# Designing a minibinder against a Lentisphaerota nucleotidyltransferase family protein

A phenylalanine on a surface helix, right next to an aspartate, was the most distinctive residue of this site on a nucleotidyltransferase family protein from a Lentisphaerota bacterium. All structures and outcomes here were computed, and none was measured.

Target sequence: MKDKQQILSLFESNGGLLRRLGVMRIGLFGSVARGDATRDSDVDVLVEFTRAGHTFDNFNRLCDFLEANIGMNYDLITPQSLKPRVRQKVANEVQYAAFAG

Starting 90-residue minibinder: SIDLRKLSYLYDRVSEIYEEHKDPDLDEILDILEHAIRAKESGNKRKYRHFLEYLKNYVESIKDEFDDNEEIAEILSLLDTILDVVIKDQ

Modelled complex:
Amino acid sequence: MKDKQQILSLFESNGGLLRRLGVMRIGLFGSVARGDATRDSDVDVLVEFTRAGHTFDNFNRLCDFLEANIGMNYDLITPQSLKPRVRQKVANEVQYAAFAG
Amino acid sequence: SIDLRKLSYLYDRVSEIYEEHKDPDLDEILDILEHAIRAKESGNKRKYRHFLEYLKNYVESIKDEFDDNEEIAEILSLLDTILDVVIKDQ
């Protein structure tokens, strides 16, 4: 099981690739961010693309990156797909990777 | 499967309208549908759900642009309805 800091470090180490995929910010929320994840927990990933980078091709390539590097179940979520009532909960939990944008 | 029949039906309907109108949004919808169908056929449940949700959000983002084109508006409405059903079955 990867923990929160290992996954955030993965994103930080791959900042160049993620920027080429149009990623403006990427972070973790849910059980991994709270520290109560188990081996079977999904990794909840919140991604914000730049306007120009928000394409299906980039979204799909980001899915490929997550599958190859995390090796466990993940959910890739954009802010647009969050329903209004859960947005505050996610905003309170999310922990973003620190890479230059 | 029932999902694949629904998605293939959508693909065929959108493709017919695309040949008439050549709208780039319809081309994008066809590309996303194709990827979703391939993900379902290959058993990649994670990508399948992600691509369906991407497509649903995409359709919602463009629906109001086609108020003056009844054929495109109808297929976008059909997409929205069928995608709700398929996503709920996941």
């Amino acid at each position: 099981m990867k923990d929160k800091q290992q996954i955030l470090s993965l994103f930080e180490s791959n900042g160049g690739l993620l920027r080429r995929l149009g990623v403006m910010r990427i972070g973790l929320f849910g059980s991994v961010a709270r520290g109560d994840a188990t081996r079977d927990s999904d990794v909840d990933v919140l991604v914000e693309f730049t306007r120009a980078g928000h394409t299906f091709d980039n979204f799909n390539r980001l899915c490929d990156f997550l599958e190859a590097n995390i090796g466990m179940n993940y959910d890739l979520i954009t802010p647009q797909s969050l329903k209004p009532r859960v947005r505050q909960k996610v905003a309170n939990e999310v922990q973003y990777a620190a890479f230059a944008g | 499967s029932i999902d694949l029949r629904k998605l293939s039906y959508l693909y065929d309907r959108v493709s017919e309208i695309y040949e008439e109108h050549k709208d780039p949004d319809l081309d994008e919808i066809l590309d996303i549908l194709e990827h979703a169908i391939r993900a379902k056929e290959s058993g990649n449940k994670r990508k399948y759900r992600h691509f369906l949700e991407y497509l649903k959000n995409y359709v919602e983002s463009i629906k109001d642009e086609f108020d003056d084109n009844e054929e495109i508006a109808e297929i976008l409405s059909l997409l929205d309805t069928i995608l709700d059903v398929v996503i709920k079955d996941q």

That phenylalanine, target F56, initially lay against I32 and H35 on binder helix 2 and F51 and Y54 on helix 3. Each design was made from the best one so far, called the parent.

## 1. K47R and Y54F

On binder helix 3, K47 had hydrogen-bonded to target N60, paired with D64 and touched E67. Binder Y54 had rested on target F56 and F59, hydrogen-bonding to the F56 backbone. Predicted binding improved over the start, and this design became the parent.

R47 kept the N60 and D64 interactions, reached C63 and added a salt bridge to E67. F54 lost the hydrogen bond but extended its packing to target H54 and T55. Arginine's broad charged group may suit the neighbouring acids, though either edit could have supplied the gain.

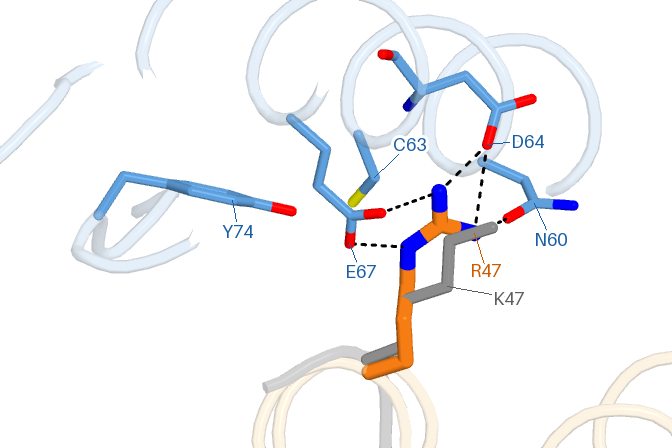
K47R near target N60, C63, D64 and E67, with the old side chain gray, the new one orange and target residues blue. These views use one predicted model apiece and draw its polar contacts as dashes; the text counts only contacts that most of the models share.

## 2. E28A and D31Y

Both acids, on binder helix 2, had only grazed target F56. With these edits, the modelled binder plausibly bound better, and both were carried forward.

A28 made no lasting contact, while Y31 packed against target F56 and D57 and hydrogen-bonded to D57. Tyrosine probably suited this aromatic and acidic pair, although shedding negative charge may also have helped.

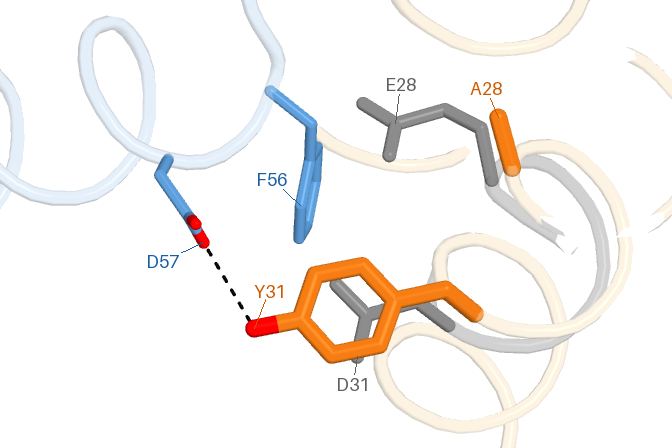
D31Y and E28A beside target F56 and D57.

## 3. R46E and F51Y

Binder R46, on helix 3, had formed salt bridges with target D42 and D75 and hydrogen bonds to the M72 and Y74 backbone. Binder F51 had lain against target F56 and N60. Predicted binding weakened sharply, so the parent stayed.

E46 merely brushed M72 and Y74, and binder H50 lost contact with D75. Y51 kept its packing and added a hydrogen bond to N60. Placing an acid near target acids was the likely problem, but the tyrosine was not tested alone.

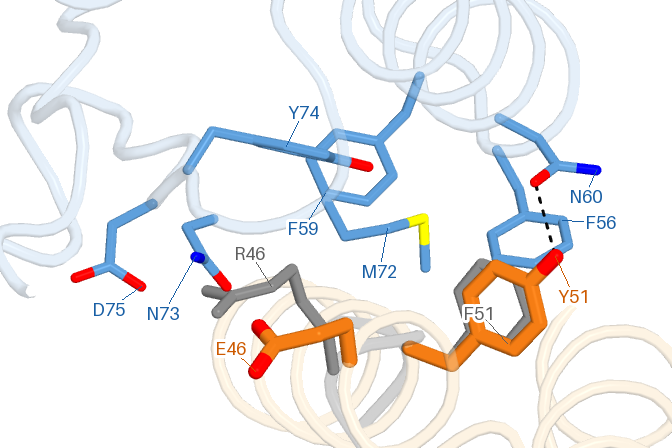
R46E and F51Y with target F56, N60, M72, Y74 and D75.

## 4. F51L and F54L

Between them, these binder rings had covered target H54, T55, F56, F59 and N60. The prediction was much weaker binding than the parent's, and the edits were dropped.

The binder adopted a different pose, in which neither leucine held a contact. Leucine is hydrophobic but lacks a broad, flat face, which may have mattered at one or both positions.

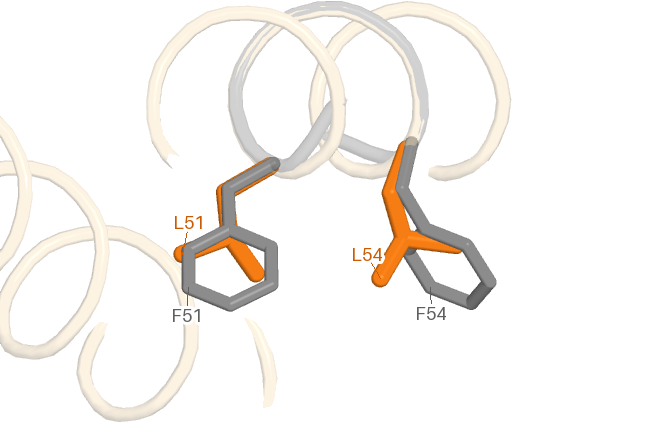
F51L and F54L, with the old binder overlaid on the new pose.

## 5. R46K and H50R

Binder R46 had linked target D42 and D75 with the stretch from M72 to Y74. Binder H50, a turn along, had touched target F59, Y74, D75 and L76, hydrogen-bonding to the L76 backbone. The edited binder was predicted to bind worse and was set aside.

K46 retained only the D42 salt bridge. R50 paired with E67 and hydrogen-bonded to M72 and Y74, but left L76, while binder N57 lost a hydrogen bond to target S81. The new interactions apparently did not repay the losses.

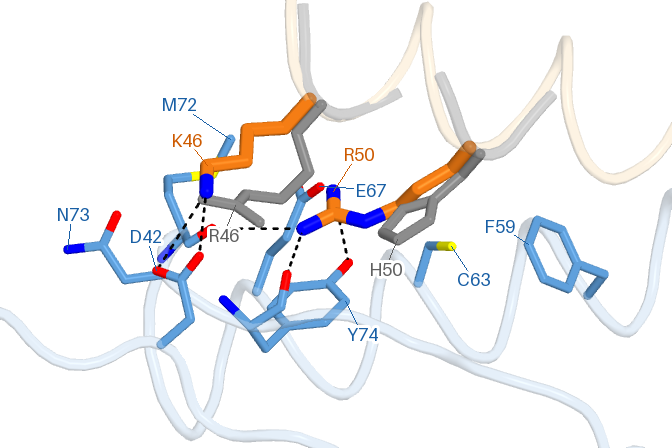
R46K and H50R among target D42, F59, E67, M72 and Y74.

## 6. Y31D and H35G

Both binder rings had leaned on target F56, with Y31 also bonded to D57. With these edits, computed binding fell steeply, and the parent was kept.

D31 and G35 hardly reached F56. Uncovering that ring probably hurt, and glycine may also have destabilized helix 2.

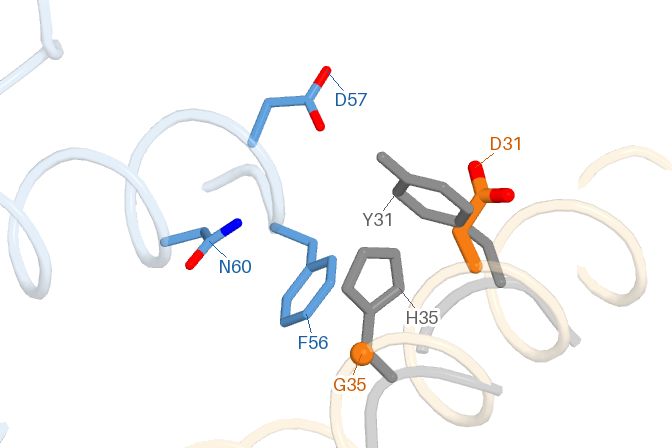
Y31D and H35G near target F56, D57 and N60.

## 7. R47Y and F51Q

Binder R47 had engaged target N60, C63, D64 and E67, while F51 had sat against F56 and N60. Binding was predicted to be far weaker than the parent's, so neither edit was retained.

The pose changed, leaving both new residues without stable contacts. Removing salt bridges and hydrophobic packing together likely left too little to hold the original arrangement.

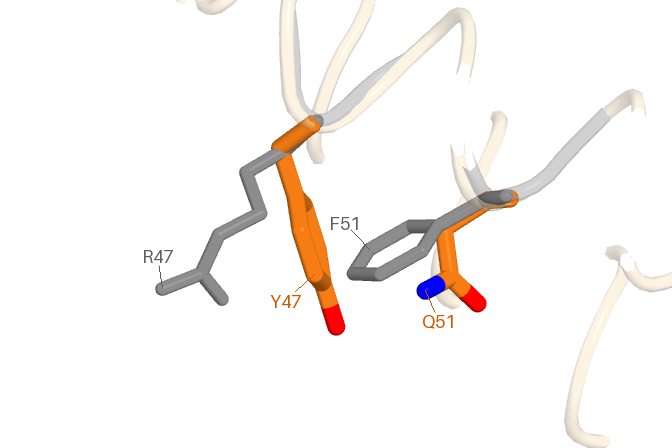
R47Y and F51Q, with the old binder superimposed on the new pose.

## 8. Y31D and H35S

In the parent, Y31 had contacted target F56 and D57, and H35 had contacted F56. With this pair in place, the modelled binder bound far worse, and the parent stood.

S35 still touched F56, but D31 sat close to the like-charged D57. A large loss thus occurred without glycine too, pointing to repulsion or the missing rings as likely causes.

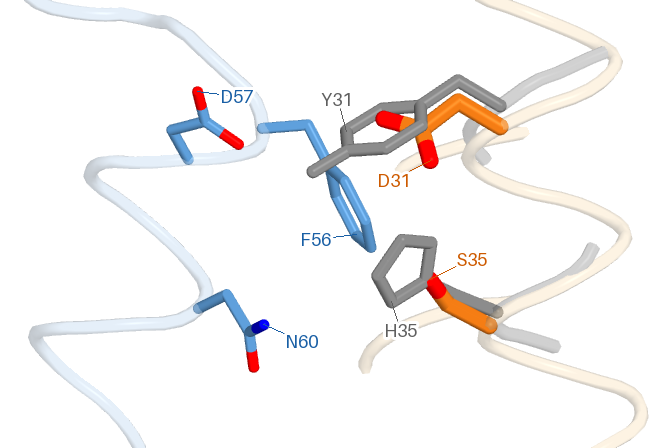
Y31D and H35S beside target F56, D57 and N60.

## 9. R46T and H50V

Binder R46 and H50 had together gripped the target from M72 to L76, also reaching D42 and F59. Predicted binding held roughly steady, and the parent remained.

T46 hydrogen-bonded to the M72 backbone and touched Y74, while V50 met F59. Elsewhere, binder N44 and R47 gained contacts with target E67, and binder R49 bonded to the Y74 backbone. These neighbours may have compensated, and neither original residue appeared indispensable.

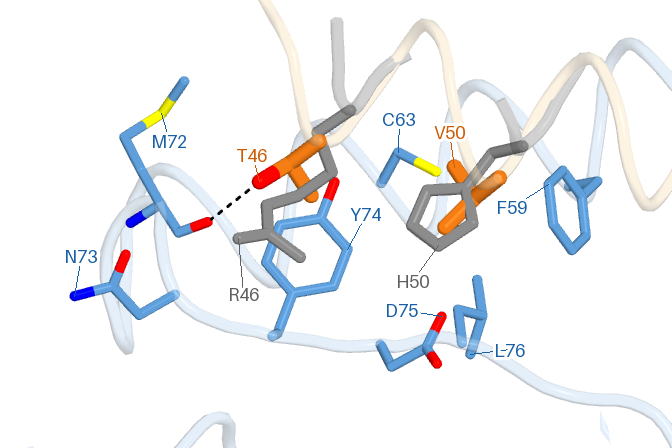
R46T and H50V with target F59, M72, Y74, D75 and L76.

## 10. E53K and N57G

On binder helix 3, E53 had made no persistent contact, and N57 had hydrogen-bonded to target S81. Predicted binding improved over the parent, which this design replaced.

K53 only skimmed target D75, I77 and S81, as G57 did H54, T78, Q80 and S81. Binder H50 gained target C63, while R46 lost its D75 salt bridge. These contacts did not explain the gain, though a more positive binder might suit this acidic site.

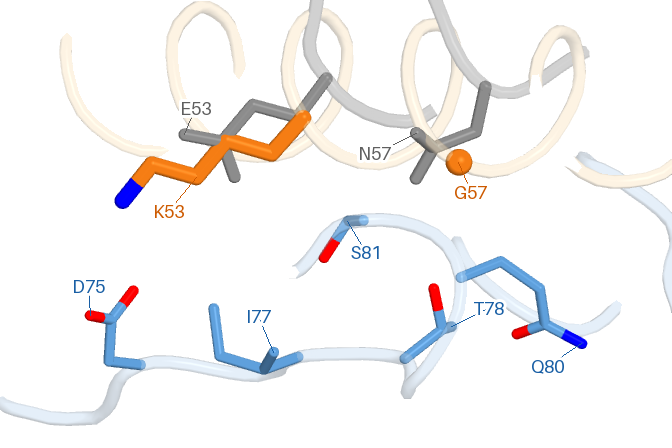
E53K and N57G near target D75, I77, T78, Q80 and S81.

## 11. Y31D and R49S

Binder Y31 had engaged target F56 and D57, and R49 on helix 3 had paired with target D75. With these edits, the binder was expected to bind worse, and both were discarded.

D31 scarcely met F56, and S49 had no steady partner. The lost ring, the lost salt bridge or both could have been responsible.

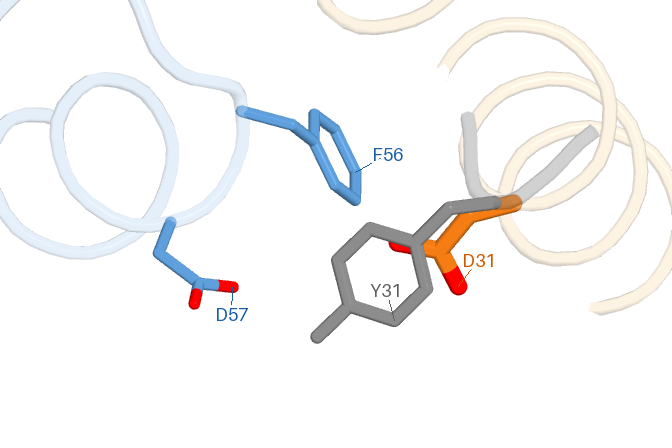
Y31D beside target F56 and D57.

## 12. K53I and Y58F

Binder K53 had lightly touched target D75, I77 and S81, and Y58, further along helix 3, had brushed target H54. Computed binding weakened, leaving the parent in place.

I53 packed against I77, F58 still brushed H54, and binder R46 regained its D75 salt bridge. The contacts gave no clear cause, but losing a positive charge or a hydroxyl may have been costly.

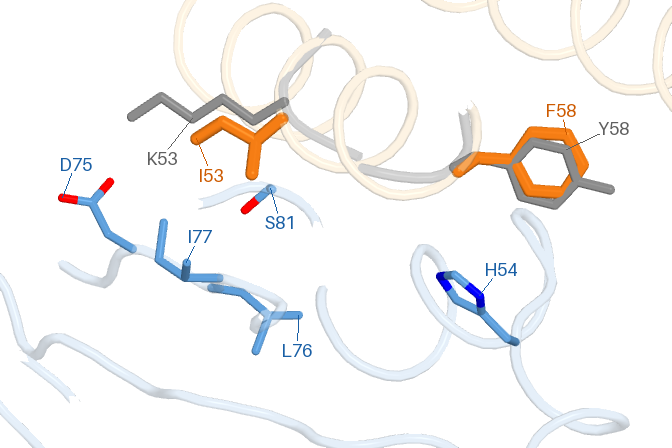
K53I and Y58F with target H54, D75, I77 and S81.

## 13. H35G and H50S

Binder H35 had rested on target F56, and H50 on F59, C63, Y74 and L76. The prediction was far weaker binding than the parent's, and the edits were dropped.

G35 nearly lost F56, while S50 kept only F59 and lacked the L76 backbone bond. Thinning both patches at once probably cost too much packing.

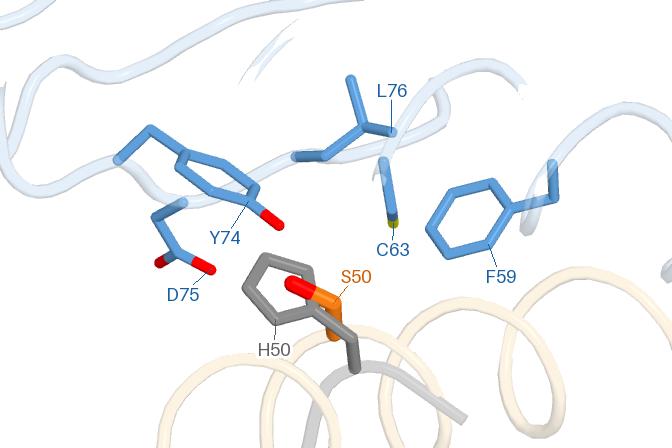
H50S among target F59, C63, Y74, D75 and L76.

## 14. R49S and H50S

Binder R49 had paired with target D75, and H50 had spanned F59, C63, Y74 and L76. With two serines, the modelled binder plausibly bound worse, so the parent stayed.

S49 lost the salt bridge, and S50 touched only F59. The drop was milder than in design 13, hinting that H35G cost more than R49S.

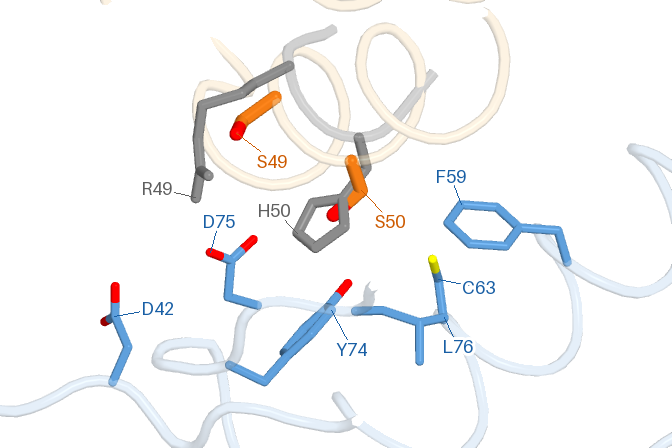
R49S and H50S near target D42, F59, Y74, D75 and L76.

## 15. H50S and F51I

Binder H50 had packed between target F59, C63, Y74 and L76, and F51 against F56 and N60. With these edits, predicted binding weakened, and neither was kept.

S50 retained F59 and, this time, the L76 backbone bond. I51 touched only F56, and binder R46 lost its Y74 backbone bond. The smaller side chains probably filled the interface less well.

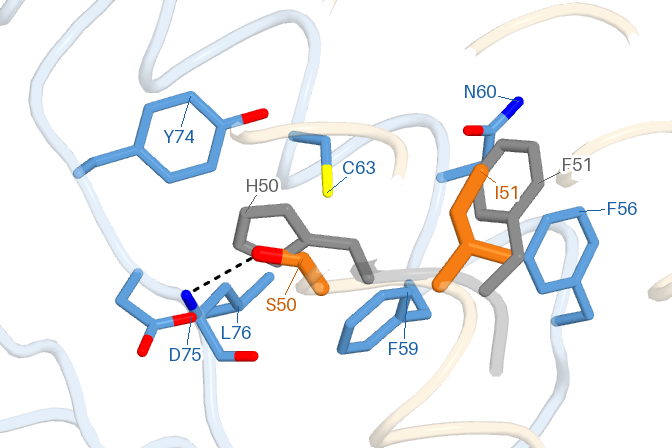
H50S and F51I with target F56, F59, N60, Y74 and L76.

## 16. H35I and F51M

Both binder rings had contacted target F56, and F51 also N60. Computed binding was much weaker than the parent's, and the design was set aside.

I35 and M51 preserved those contacts, and M51 added F59. However, binder Y31 lost target D57, and binder F54 lost target H54. The new shapes may have disturbed how their neighbours fitted.

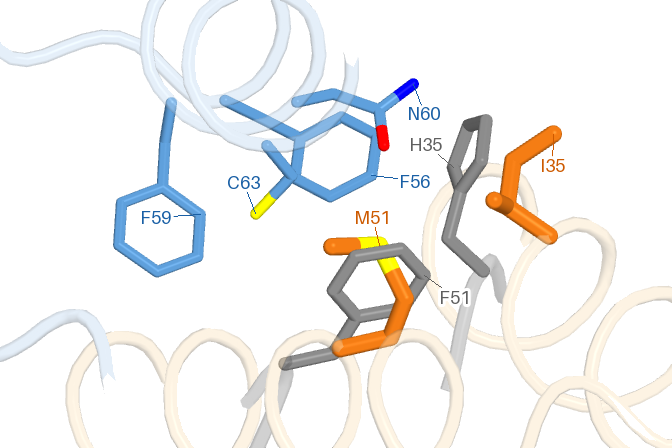
H35I and F51M among target F56, F59, N60 and C63.

## What the target wants

Design 10 was the best overall, carrying E28A, D31Y, K47R, E53K, Y54F and N57G. It was predicted to bind far better than the start, with a confidently modelled interface.

Final sequence: SIDLRKLSYLYDRVSEIYEEHKDPDLDAILYILEHAIRAKESGNKRRYRHFLKFLKGYVESIKDEFDDNEEIAEILSLLDTILDVVIKDQ

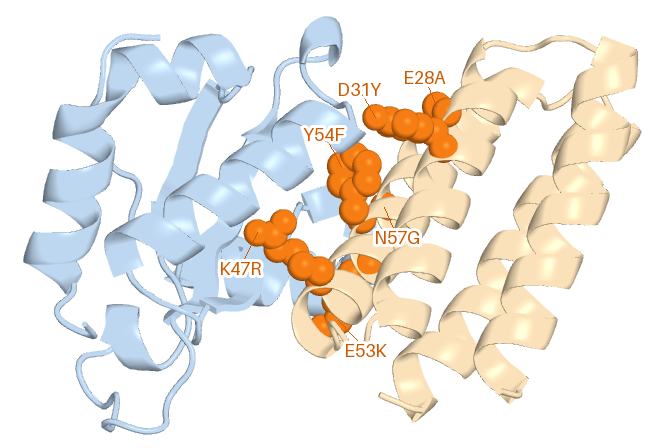
The final complex, with the target pale blue, the binder pale orange and side chains that differ from the start as orange spheres.

The predictions favored rings around target F56: binder Y31, H35, F51 and F54, alongside I32, with Y31 also hydrogen-bonding to target D57. They also favored positive charge facing the target's acids, with binder R47 at D64 and E67, R49 at D75 and R46 at D42. Binder H50 linked target F59 to the Y74 to L76 strand, although T46 with V50 served about equally. K53 and G57 helped as a pair, for unclear reasons.

The predictions disfavored designs with acids at binder positions 31 or 46, serine at 50, or non-aromatic replacements at 35, 51 or 54, even hydrophobic ones. Because edits always came in pairs, each single-position preference remains an inference.